Substitutions in an antibody Fv modelled against a DUF4325 domain-containing protein

The methionine that begins the target chain offers a binder both a flexible hydrophobic side chain and a backbone available for hydrogen bonding. It lies in a site of strands, loops and helical segments on a DUF4325 domain-containing protein from Budvicia aquatica. The binder is an antibody Fv with a heavy chain (HC) and a light chain (LC), each numbered sequentially rather than by an antibody scheme. All structures and binding effects here are predicted, not measured.

Target sequence: MINILLKNFSNTPFGRWSSDGPDNGERFRKEILLPAFKNSDEDILLDLRGISIGIGSSFLEESIGGLIRKEYIAKDEVKKRLVVEADLSFYKNLVDNLINKATPQN

Starting design: VH: EVQLVQSGPEVKKPGASIKVSCRASGYTFTNYIITWVRQAPGQGLEWMGWILVKNGNTNSAQKFQGRVTMTTDTSTSTAYMEVRSLRSDDTAVYYCARQPQFFTTSNNEIYWGQGTLVTVSS VL: DIVMTQSPLSLPVTLGQPASISCRSSRGHDNPKLDRLLNWFQQRPGQSPRRLIHNLDKRDSGVPDRFSGSGSRTDFTLKISRVEAEDVGVYYCMQEVHYPPTFGQGTKVEIK

In silico complex, binder last:
């Protein structure tokens, strides 16, 4: 299992793209999440704990939903391999909803 | 060859501070996490925290928050761990360890410093 | 913090015989994939710690195949199939499921 702690990426993850700031969801997806999915078949723990200011739905949708929408990782693969830990069950439910709603873009 | 060389043993009085250094060589310093673990004499291991060298982000156990500061100097490839307001129960061997942010088939090793004995006595 | 309880705390062993160390977590979890966030460390006399096993059952580089890890939920085991003189030391389990990571209190392996 690959362990990814979001706090290692940023104490203040925010927004979708570089126009929103440096610690955005697209950068997290491309630099951290996508390589973890492609370089191994292992399950991936995404640990959201320790972000005191909270985590925006836009960040999570761009980073995780973007795996399906923009990187074309199969939805069933993301559901099977991604394990989310968080201080609040709200974030686990939010991620589940984001994955269920994501569809590949053309 | 990956090496972590720590500063020598120190004796401190209660209320003082200590800054332990961990000099890294043999790898690209900014690509890794430095973890700090301590061990009181005759006792087990205790995880203290880590620093991601690339961006300076830290994470530490709750019991050390407010007393422990972890930093790096990339120009000298050196990590530092400072404990303030020392107490006698901070007497321990302090270890630094290098580990990847996440493990892969080709990048899965942990390397340890030799340890630094810090003795806190009145 | 999660308490990791090791048993036994002292383990005298005859050379060439098997050894088994148990580690129990004070807190379970609902996702069985998290069982993999358990590690085993060895500390030989006068040396720095060394990780032996990561991700439940995966040996670190250079670790002999006589070492194996297993377990699930709250109960984990390190086995040494045939103890050698170089295996003397203290063994620690460590969990990474709950923050902060925590070690067991250690099991001292000695040749009797």
């Amino acid at each position: 299992m690959i362990n990814i702690l979001l706090k290692n990426f940023s104490n203040t993850p925010f927004g979708r793209w570089s126009s929103d700031g440096p610690d955005n969801g697209e950068r997290f997806r491309k630099e951290i999440l996508l390589p973890a999915f492609k370089n191994s078949d292992e399950d991936i723990l995404l640990d959201l704990r320790g972000i005191s200011i909270g985590i925006g739905s836009s960040f999570l949708e761009e980073s995780i939903g973007g795996l399906i929408r923009k990187e074309y990782i199969a939805k069933d693969e993301v559901k099977k391999r991604l394990v989310v830990e968080a201080d609040l069950s709200f974030y686990k439910n939010l991620v589940d909803n984001l994955i269920n709603k994501a569809t590949p873009q053309n | 060859e990956v090496q972590l060389v720590q500063s020598g043993p120190e004796v401190k009085k209660p209320g003082a501070s200590i800054k332990v250094s961990c000099r890294a060589s043999g790898y690209t310093f900014t690509n890794y996490i430095i973890t700090w673990v301590r061990q009181a004499p005759g006792q087990g291991l205790e995880w203290m925290g880590w620093i991601l060298v690339k961006n300076g982000n830290t994470n530490s156990a709750q019991k050390f928050q407010g007393r422990v500061t972890m930093t790096t100097d990339t120009s000298t490839s050196t990590a530092y761990m400072e404990v303030r307001s020392l107490r006698s129960d901070d007497t321990a061997v302090y270890y630094c360890a290098r580990q990847p942010q996440f493990f892969t088939t080709s990048n899965n090793e942990i390397y340890w410093g030799q340890g630094t004995l810090v003795t806190v006595s009145s | 913090d999660i308490v990791m309880t090791q048993s036994p705390l002292s383990l005298p062993v005859t050379l060439g015989q098997p050894a088994s160390i148990s580690c129990r977590s004070s807190r379970g979890h609902d996702n069985p994939k998290l069982d993999r966030l358990l590690n085993w460390f060895q500390q030989r006399p006068g040396q720095s710690p060394r990780r032996l096993i990561h991700n439940l059952d995966k040996r670190d580089s250079g670790v002999p195949d006589r070492f194996s890890g297993s377990g699930s939920r709250t109960d984990f085991t390190l086995k040494i199939s045939r103890v050698e003189a170089e295996d003397v030391g203290v063994y620690y389990c460590m969990q990474e499921v709950h923050y902060p990571p925590t070690f067991g209190q250690g099991t001292k392996v000695e040749i009797k």

In the starting model, HC CDR-H2 meets target Leu5 and Lys7 to Phe9, while the LC reaches target Met1, Asp43, Arg49, Lys80, Val83 and Glu85. Each variant is built on and compared with the working design, the best found up to that point.

The first variant combines HC Ile33→Leu, LC Leu37→Asp and LC Tyr99→Ala, and its predicted affinity decreases. LC Leu37 in CDR-L1 originally rests against target Met1, while HC Ile33 and LC Tyr99 only graze target Asn8 and Arg49, respectively. The variant has no reliable docked position. A carboxylate is a plausible mismatch for methionine, but the three effects cannot be separated.

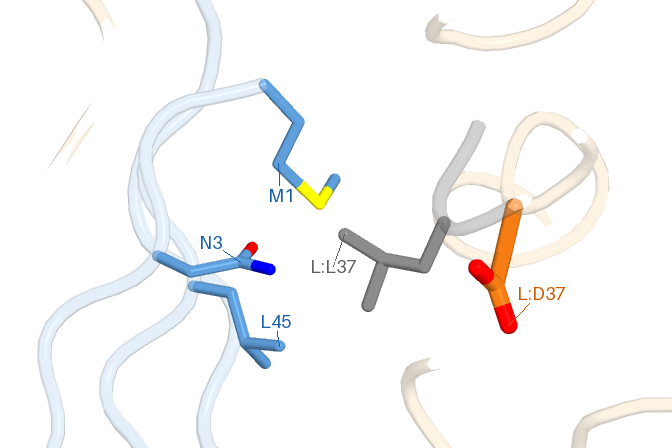
LC Leu37→Asp near target Met1, Asn3 and Leu45, with the old side chain gray, the new one orange and target residues blue. Throughout, dashed lines are the polar contacts of just the one model drawn; the text goes by what most predictions agree on, which may be fewer bonds.

HC Thr58→Tyr with LC Leu37→Ala and LC Asn55→Gly is computed to destabilize binding. HC Thr58 has only marginal contact with target Lys7. Both LC residues lie against target Met1, and Asn55, in CDR-L2, also hydrogen bonds to its backbone. The new placement is uncertain, possibly because alanine and glycine leave the methionine poorly supported.

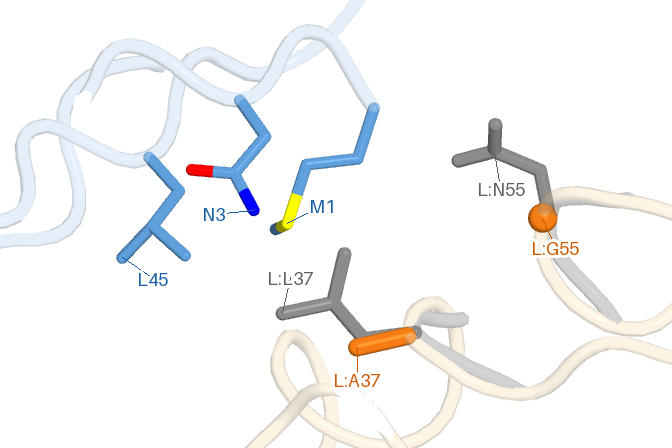
LC Leu37→Ala and Asn55→Gly, overlaid on the earlier pose, with target Met1, Asn3 and Leu45.

Relative to the working design, LC Val97→Glu weakens the predicted interaction. This CDR-L3 valine hydrogen bonds to target Arg49 through its own backbone, which glutamate could also do, yet the complex is no longer modelled with confidence. The contacts do not explain the loss, but a nearby arginine is evidently not reason enough to add an acid.

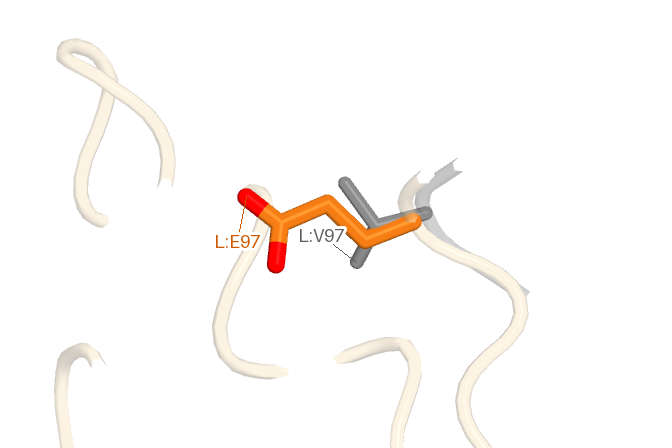
LC Val97→Glu, with no target residue close enough to be drawn.

The HC Leu52→Val variant appears in the model to bind far more strongly, and it becomes the working design. Both residues sit against target Asn8 from CDR-H2. With valine, neighbouring HC Trp50 gains a hydrogen bond to Asn8, while HC Phe102 loses contact with target Ile2. The shorter side chain may let the loop settle more closely around the asparagine.

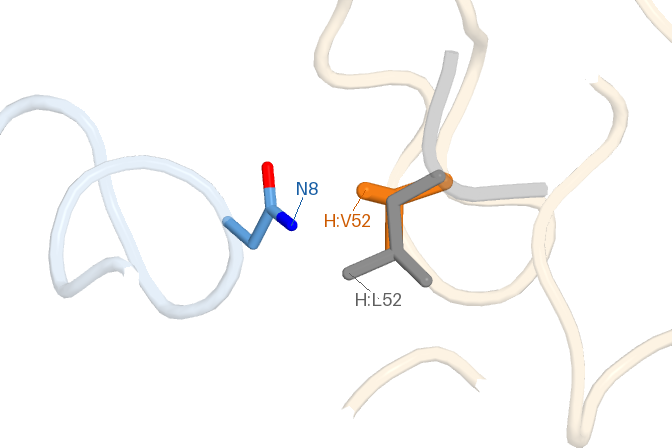
HC Leu52→Val beside target Asn8.

LC Pro101→Arg is expected to bind more strongly and is carried forward. The CDR-L3 proline has no persistent target contact, and arginine only brushes target Asn3. However, LC His98 gains a hydrogen bond to target Arg49, so the benefit may be indirect, arising from a change in loop shape.

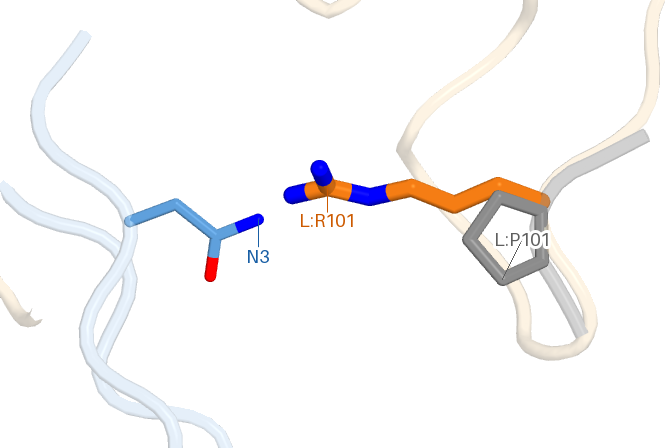
LC Pro101→Arg near target Asn3.

With LC Glu96→Arg, predicted affinity falls. Glutamate scarcely reaches target Asn3, whereas arginine hydrogen bonds to it, and LC Asn55 gains a hydrogen bond to target Glu42. These additions do not account for the decline. One possibility is that reversing the charge disturbs CDR-L3, which already carries Arg101.

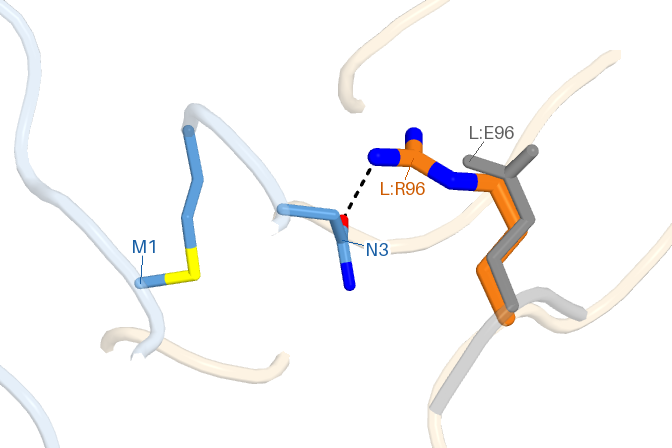
LC Glu96→Arg with target Met1 and Asn3.

HC Ile33→Leu, now alone, is computed to be neutral for binding and is not kept. In the working design this CDR-H1 isoleucine makes no lasting contact. Leucine grazes target Asn8, and HC Asn57 gains a hydrogen bond to the Asn8 backbone. The position seems peripheral enough to accept either isomer.

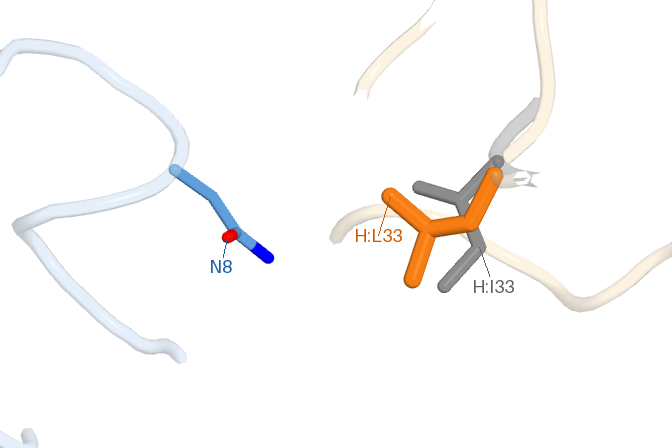
HC Ile33→Leu near target Asn8.

LC Lys33→Gly makes the modelled interaction far weaker. The CDR-L1 lysine forms a salt bridge with target Asp43, hydrogen bonds to the backbone of target Lys80, and lies along target Asp43 and Val83. Glycine offers neither the charge nor the long aliphatic stem, and no dependable pose remains. This single substitution suggests that the lysine is an anchor.

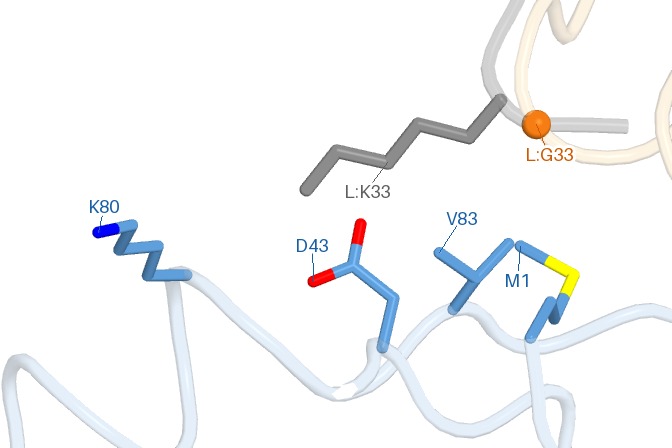
LC Lys33→Gly with target Met1, Asp43, Lys80 and Val83.

A variant with LC Asn55→Leu, Tyr99→Phe and Arg101→Ile is predicted to bind much less strongly. Leu55 stays against target Met1 but cannot reproduce the hydrogen bond to its backbone. Phe99 keeps the contact that tyrosine now makes with target Leu5, and Ile101 loses the faint one with target Asn3. The missing polar interactions may contribute, although no substitution is isolated.

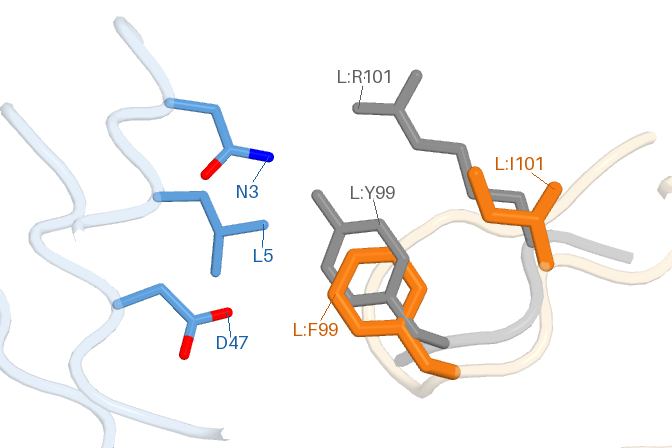
LC Tyr99→Phe and Arg101→Ile with target Asn3, Leu5 and Asp47.

The combination of HC Asn57→Arg, HC Thr105→Glu and LC Asn31→Tyr is expected to bind far more weakly. HC Asn57 hydrogen bonds to the backbone of target Lys7. HC Thr105 only skims target Asn39, Ser40 and Glu42, as LC Asn31 does target Val83. The variant cannot be placed reliably. Arginine near Lys7 and glutamate near Glu42 could each introduce charge repulsion.

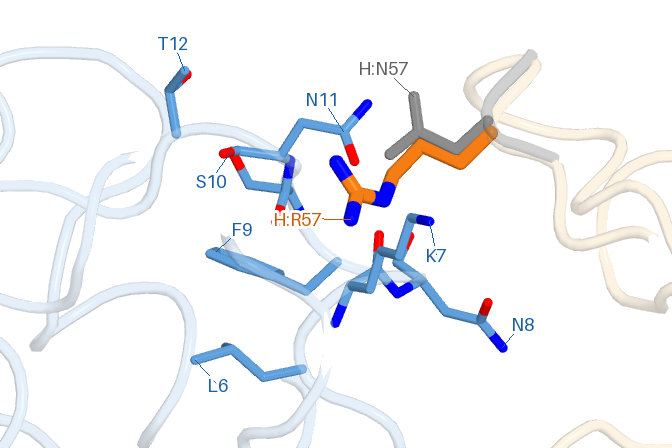
HC Asn57→Arg, overlaid on the earlier pose, with the target stretch from Leu6 to Thr12.

For HC Val52→His with HC Phe102→Arg and LC Leu37→Val, computed affinity drops sharply. In the working design, HC Val52 meets target Asn8, LC Leu37 meets target Met1, and HC Phe102 in CDR-H3 nestles among target Ile4, Asn8, Phe9 and Ile32. No credible pose emerges. A charge in that largely hydrophobic patch is a likely liability, and histidine returns bulk to a position where shortening helped.

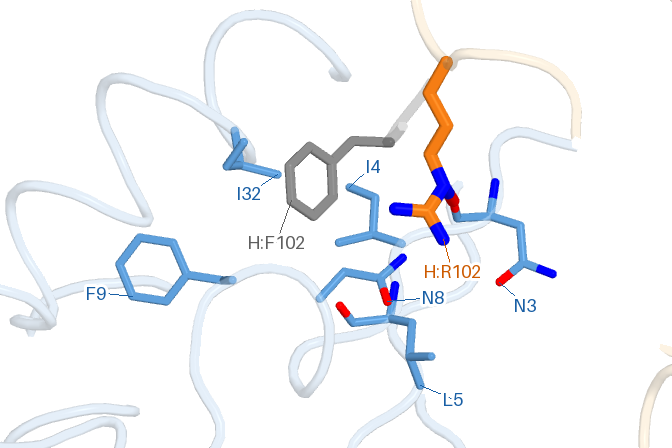
HC Phe102→Arg with target Ile4, Asn8, Phe9 and Ile32.

HC Asn57→Leu with LC Lys33→Tyr and LC Leu37→Gln is predicted to be strongly destabilizing for binding. The original residues engage the target Lys7 backbone, Asp43 and Met1, respectively, and the new arrangement is unresolved. The leucine side chain cannot hydrogen bond, tyrosine cannot form the salt bridge, and glutamine is a more polar partner for methionine. Any of these could contribute.

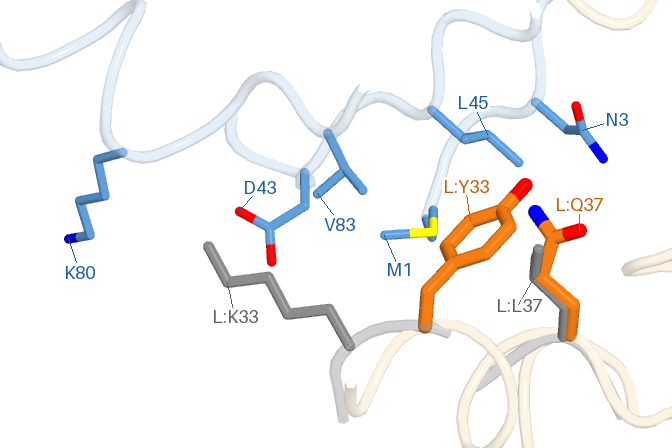
LC Lys33→Tyr and Leu37→Gln, overlaid on the earlier pose, with target Met1, Asp43, Lys80 and Val83.

HC Thr104→Tyr leaves the predicted interaction about as strong as before and is not adopted. The CDR-H3 threonine is at the fringe of target Ile2 and Glu42, whereas the aromatic ring lies against target Ile32 and Pro35. That hydrophobic pairing is chemically reasonable but brings no evident net benefit.

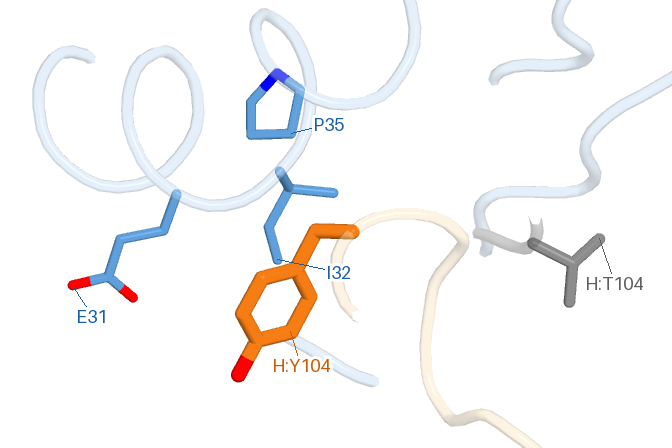
HC Thr104→Tyr, with the earlier binder overlaid on the new pose, near target Glu31, Ile32 and Pro35.

In the model, HC Phe103→Tyr with LC Asn55→Gly and LC Arg101→Thr binds much less strongly. HC Tyr103 keeps contact with target Ile2 and adds Glu42, and HC Trp50 gains contact with target Leu5. However, LC Gly55 releases target Met1, and LC Thr101 no longer reaches target Asn3. The LC losses may outweigh the HC gains.

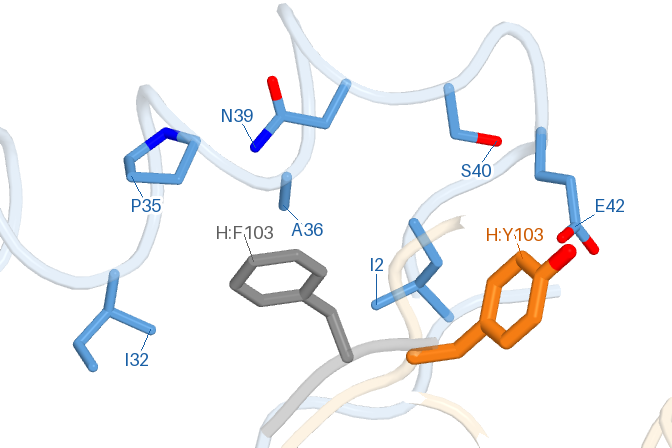
HC Phe103→Tyr with target Ile2, Ile32, Asn39 and Glu42.

The HC Thr104→Ser variant is expected to bind about as strongly as the working design, which stays unchanged. Serine sits more firmly against target Ile2 than threonine does, and HC Thr105 closes on target Glu42. Together with the tyrosine result, this suggests that side-chain size matters little here.

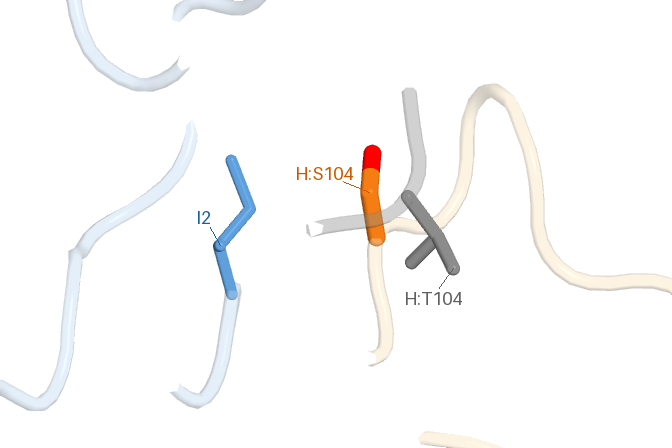
HC Thr104→Ser beside target Ile2.

LC Leu34→Ile, His98→Arg and Tyr99→Asp together lower the predicted affinity. Ile34 keeps target Leu45 but exchanges Met1 and Glu85 for Val83, which LC Lys33 loses. Arg98 replaces a hydrogen bond to target Arg49 with a close approach of like charges. Asp99 trades contact with target Leu5 for a salt bridge to Lys7. HC Trp50 gains Leu5, and HC Asn59 contacts and hydrogen bonds to Lys7. Repulsion and lost hydrophobic contact plausibly offset these gains.

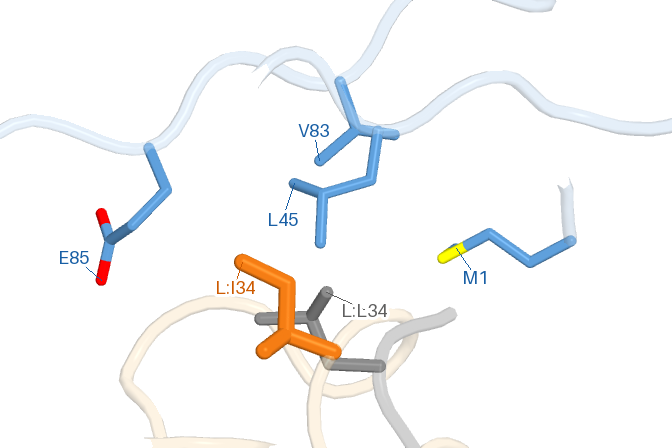
LC Leu34→Ile with target Met1, Leu45, Val83 and Glu85.

HC Phe103→Ile is computed to be roughly neutral and is not retained. The phenyl ring rests on target Ile2, while the smaller isoleucine only grazes Ile2 and Asn3. Elsewhere, LC Lys58 gains a salt bridge with target Glu42, which may compensate for the looser fit.

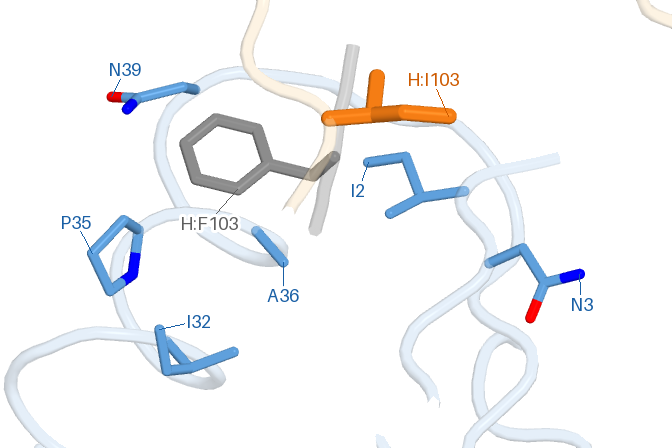
HC Phe103→Ile with target Ile2, Asn3, Ile32 and Ala36.

HC Thr105→Pro with LC Val97→Leu and LC Tyr99→Leu strengthens the predicted interaction and is adopted. Proline turns a marginal contact with target Ser40 into a close one and may stiffen CDR-H3. LC Leu97 preserves the backbone hydrogen bond to target Arg49, and LC Leu99 stays against target Leu5. HC Trp50 gains Leu5, HC Asn59 contacts and hydrogen bonds to target Lys7, and LC Lys33 loses target Val83. These same shifts accompany the weaker variant containing LC Asp99, so they cannot alone explain the gain, and credit belongs to the combination.

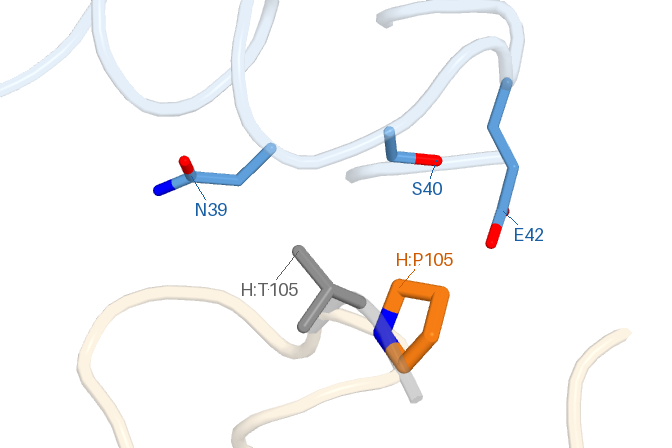
HC Thr105→Pro with target Asn39, Ser40 and Glu42.

This variant is the best design overall. It carries HC Leu52→Val and Thr105→Pro with LC Val97→Leu, Tyr99→Leu and Pro101→Arg. Its interface is modelled with confidence, and its predicted binding is far stronger than that of the starting design.

Final design: VH: EVQLVQSGPEVKKPGASIKVSCRASGYTFTNYIITWVRQAPGQGLEWMGWIVVKNGNTNSAQKFQGRVTMTTDTSTSTAYMEVRSLRSDDTAVYYCARQPQFFTPSNNEIYWGQGTLVTVSS VL: DIVMTQSPLSLPVTLGQPASISCRSSRGHDNPKLDRLLNWFQQRPGQSPRRLIHNLDKRDSGVPDRFSGSGSRTDFTLKISRVEAEDVGVYYCMQELHLPRTFGQGTKVEIK

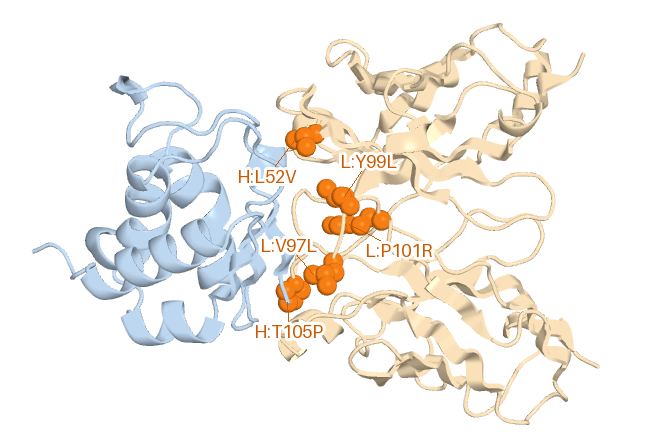
The final complex, with the target pale blue, the binder pale orange and side chains that differ from the start shown as orange spheres.

The predictions favor a binder that surrounds target Lys7 to Phe9 with a compact valine at HC 52 and hydrogen-bonding side chains at HC Trp50, Asn55, Asn57 and Asn59. They also favor lysine at LC 33, facing target Asp43 and the Lys80 backbone, and arginine over proline at LC 101. These choices at HC 52, LC 33 and LC 101 are supported by single substitutions.

Evidence from combined substitutions is less direct. It favors leucines at LC 34 and 37 around target Met1, with LC Asn55 bonding to its backbone, and a hydrophobic ring at HC 102 against target Ile2, Ile4, Ile32 and Ala36. It also supports histidine at LC 98 for target Arg49 and, as a set, leucines at LC 97 and 99 with proline at HC 105. HC 33, 103 and 104 tolerate the single changes tried.

The predictions disfavor removing the LC 33 lysine or introducing glutamate at LC 97 or arginine at LC 96. More tentatively, they disfavor stripping side chains from around target Met1, putting charge on hydrophobic patches and bringing like charges together. An added hydrogen bond or salt bridge does not by itself predict a better design.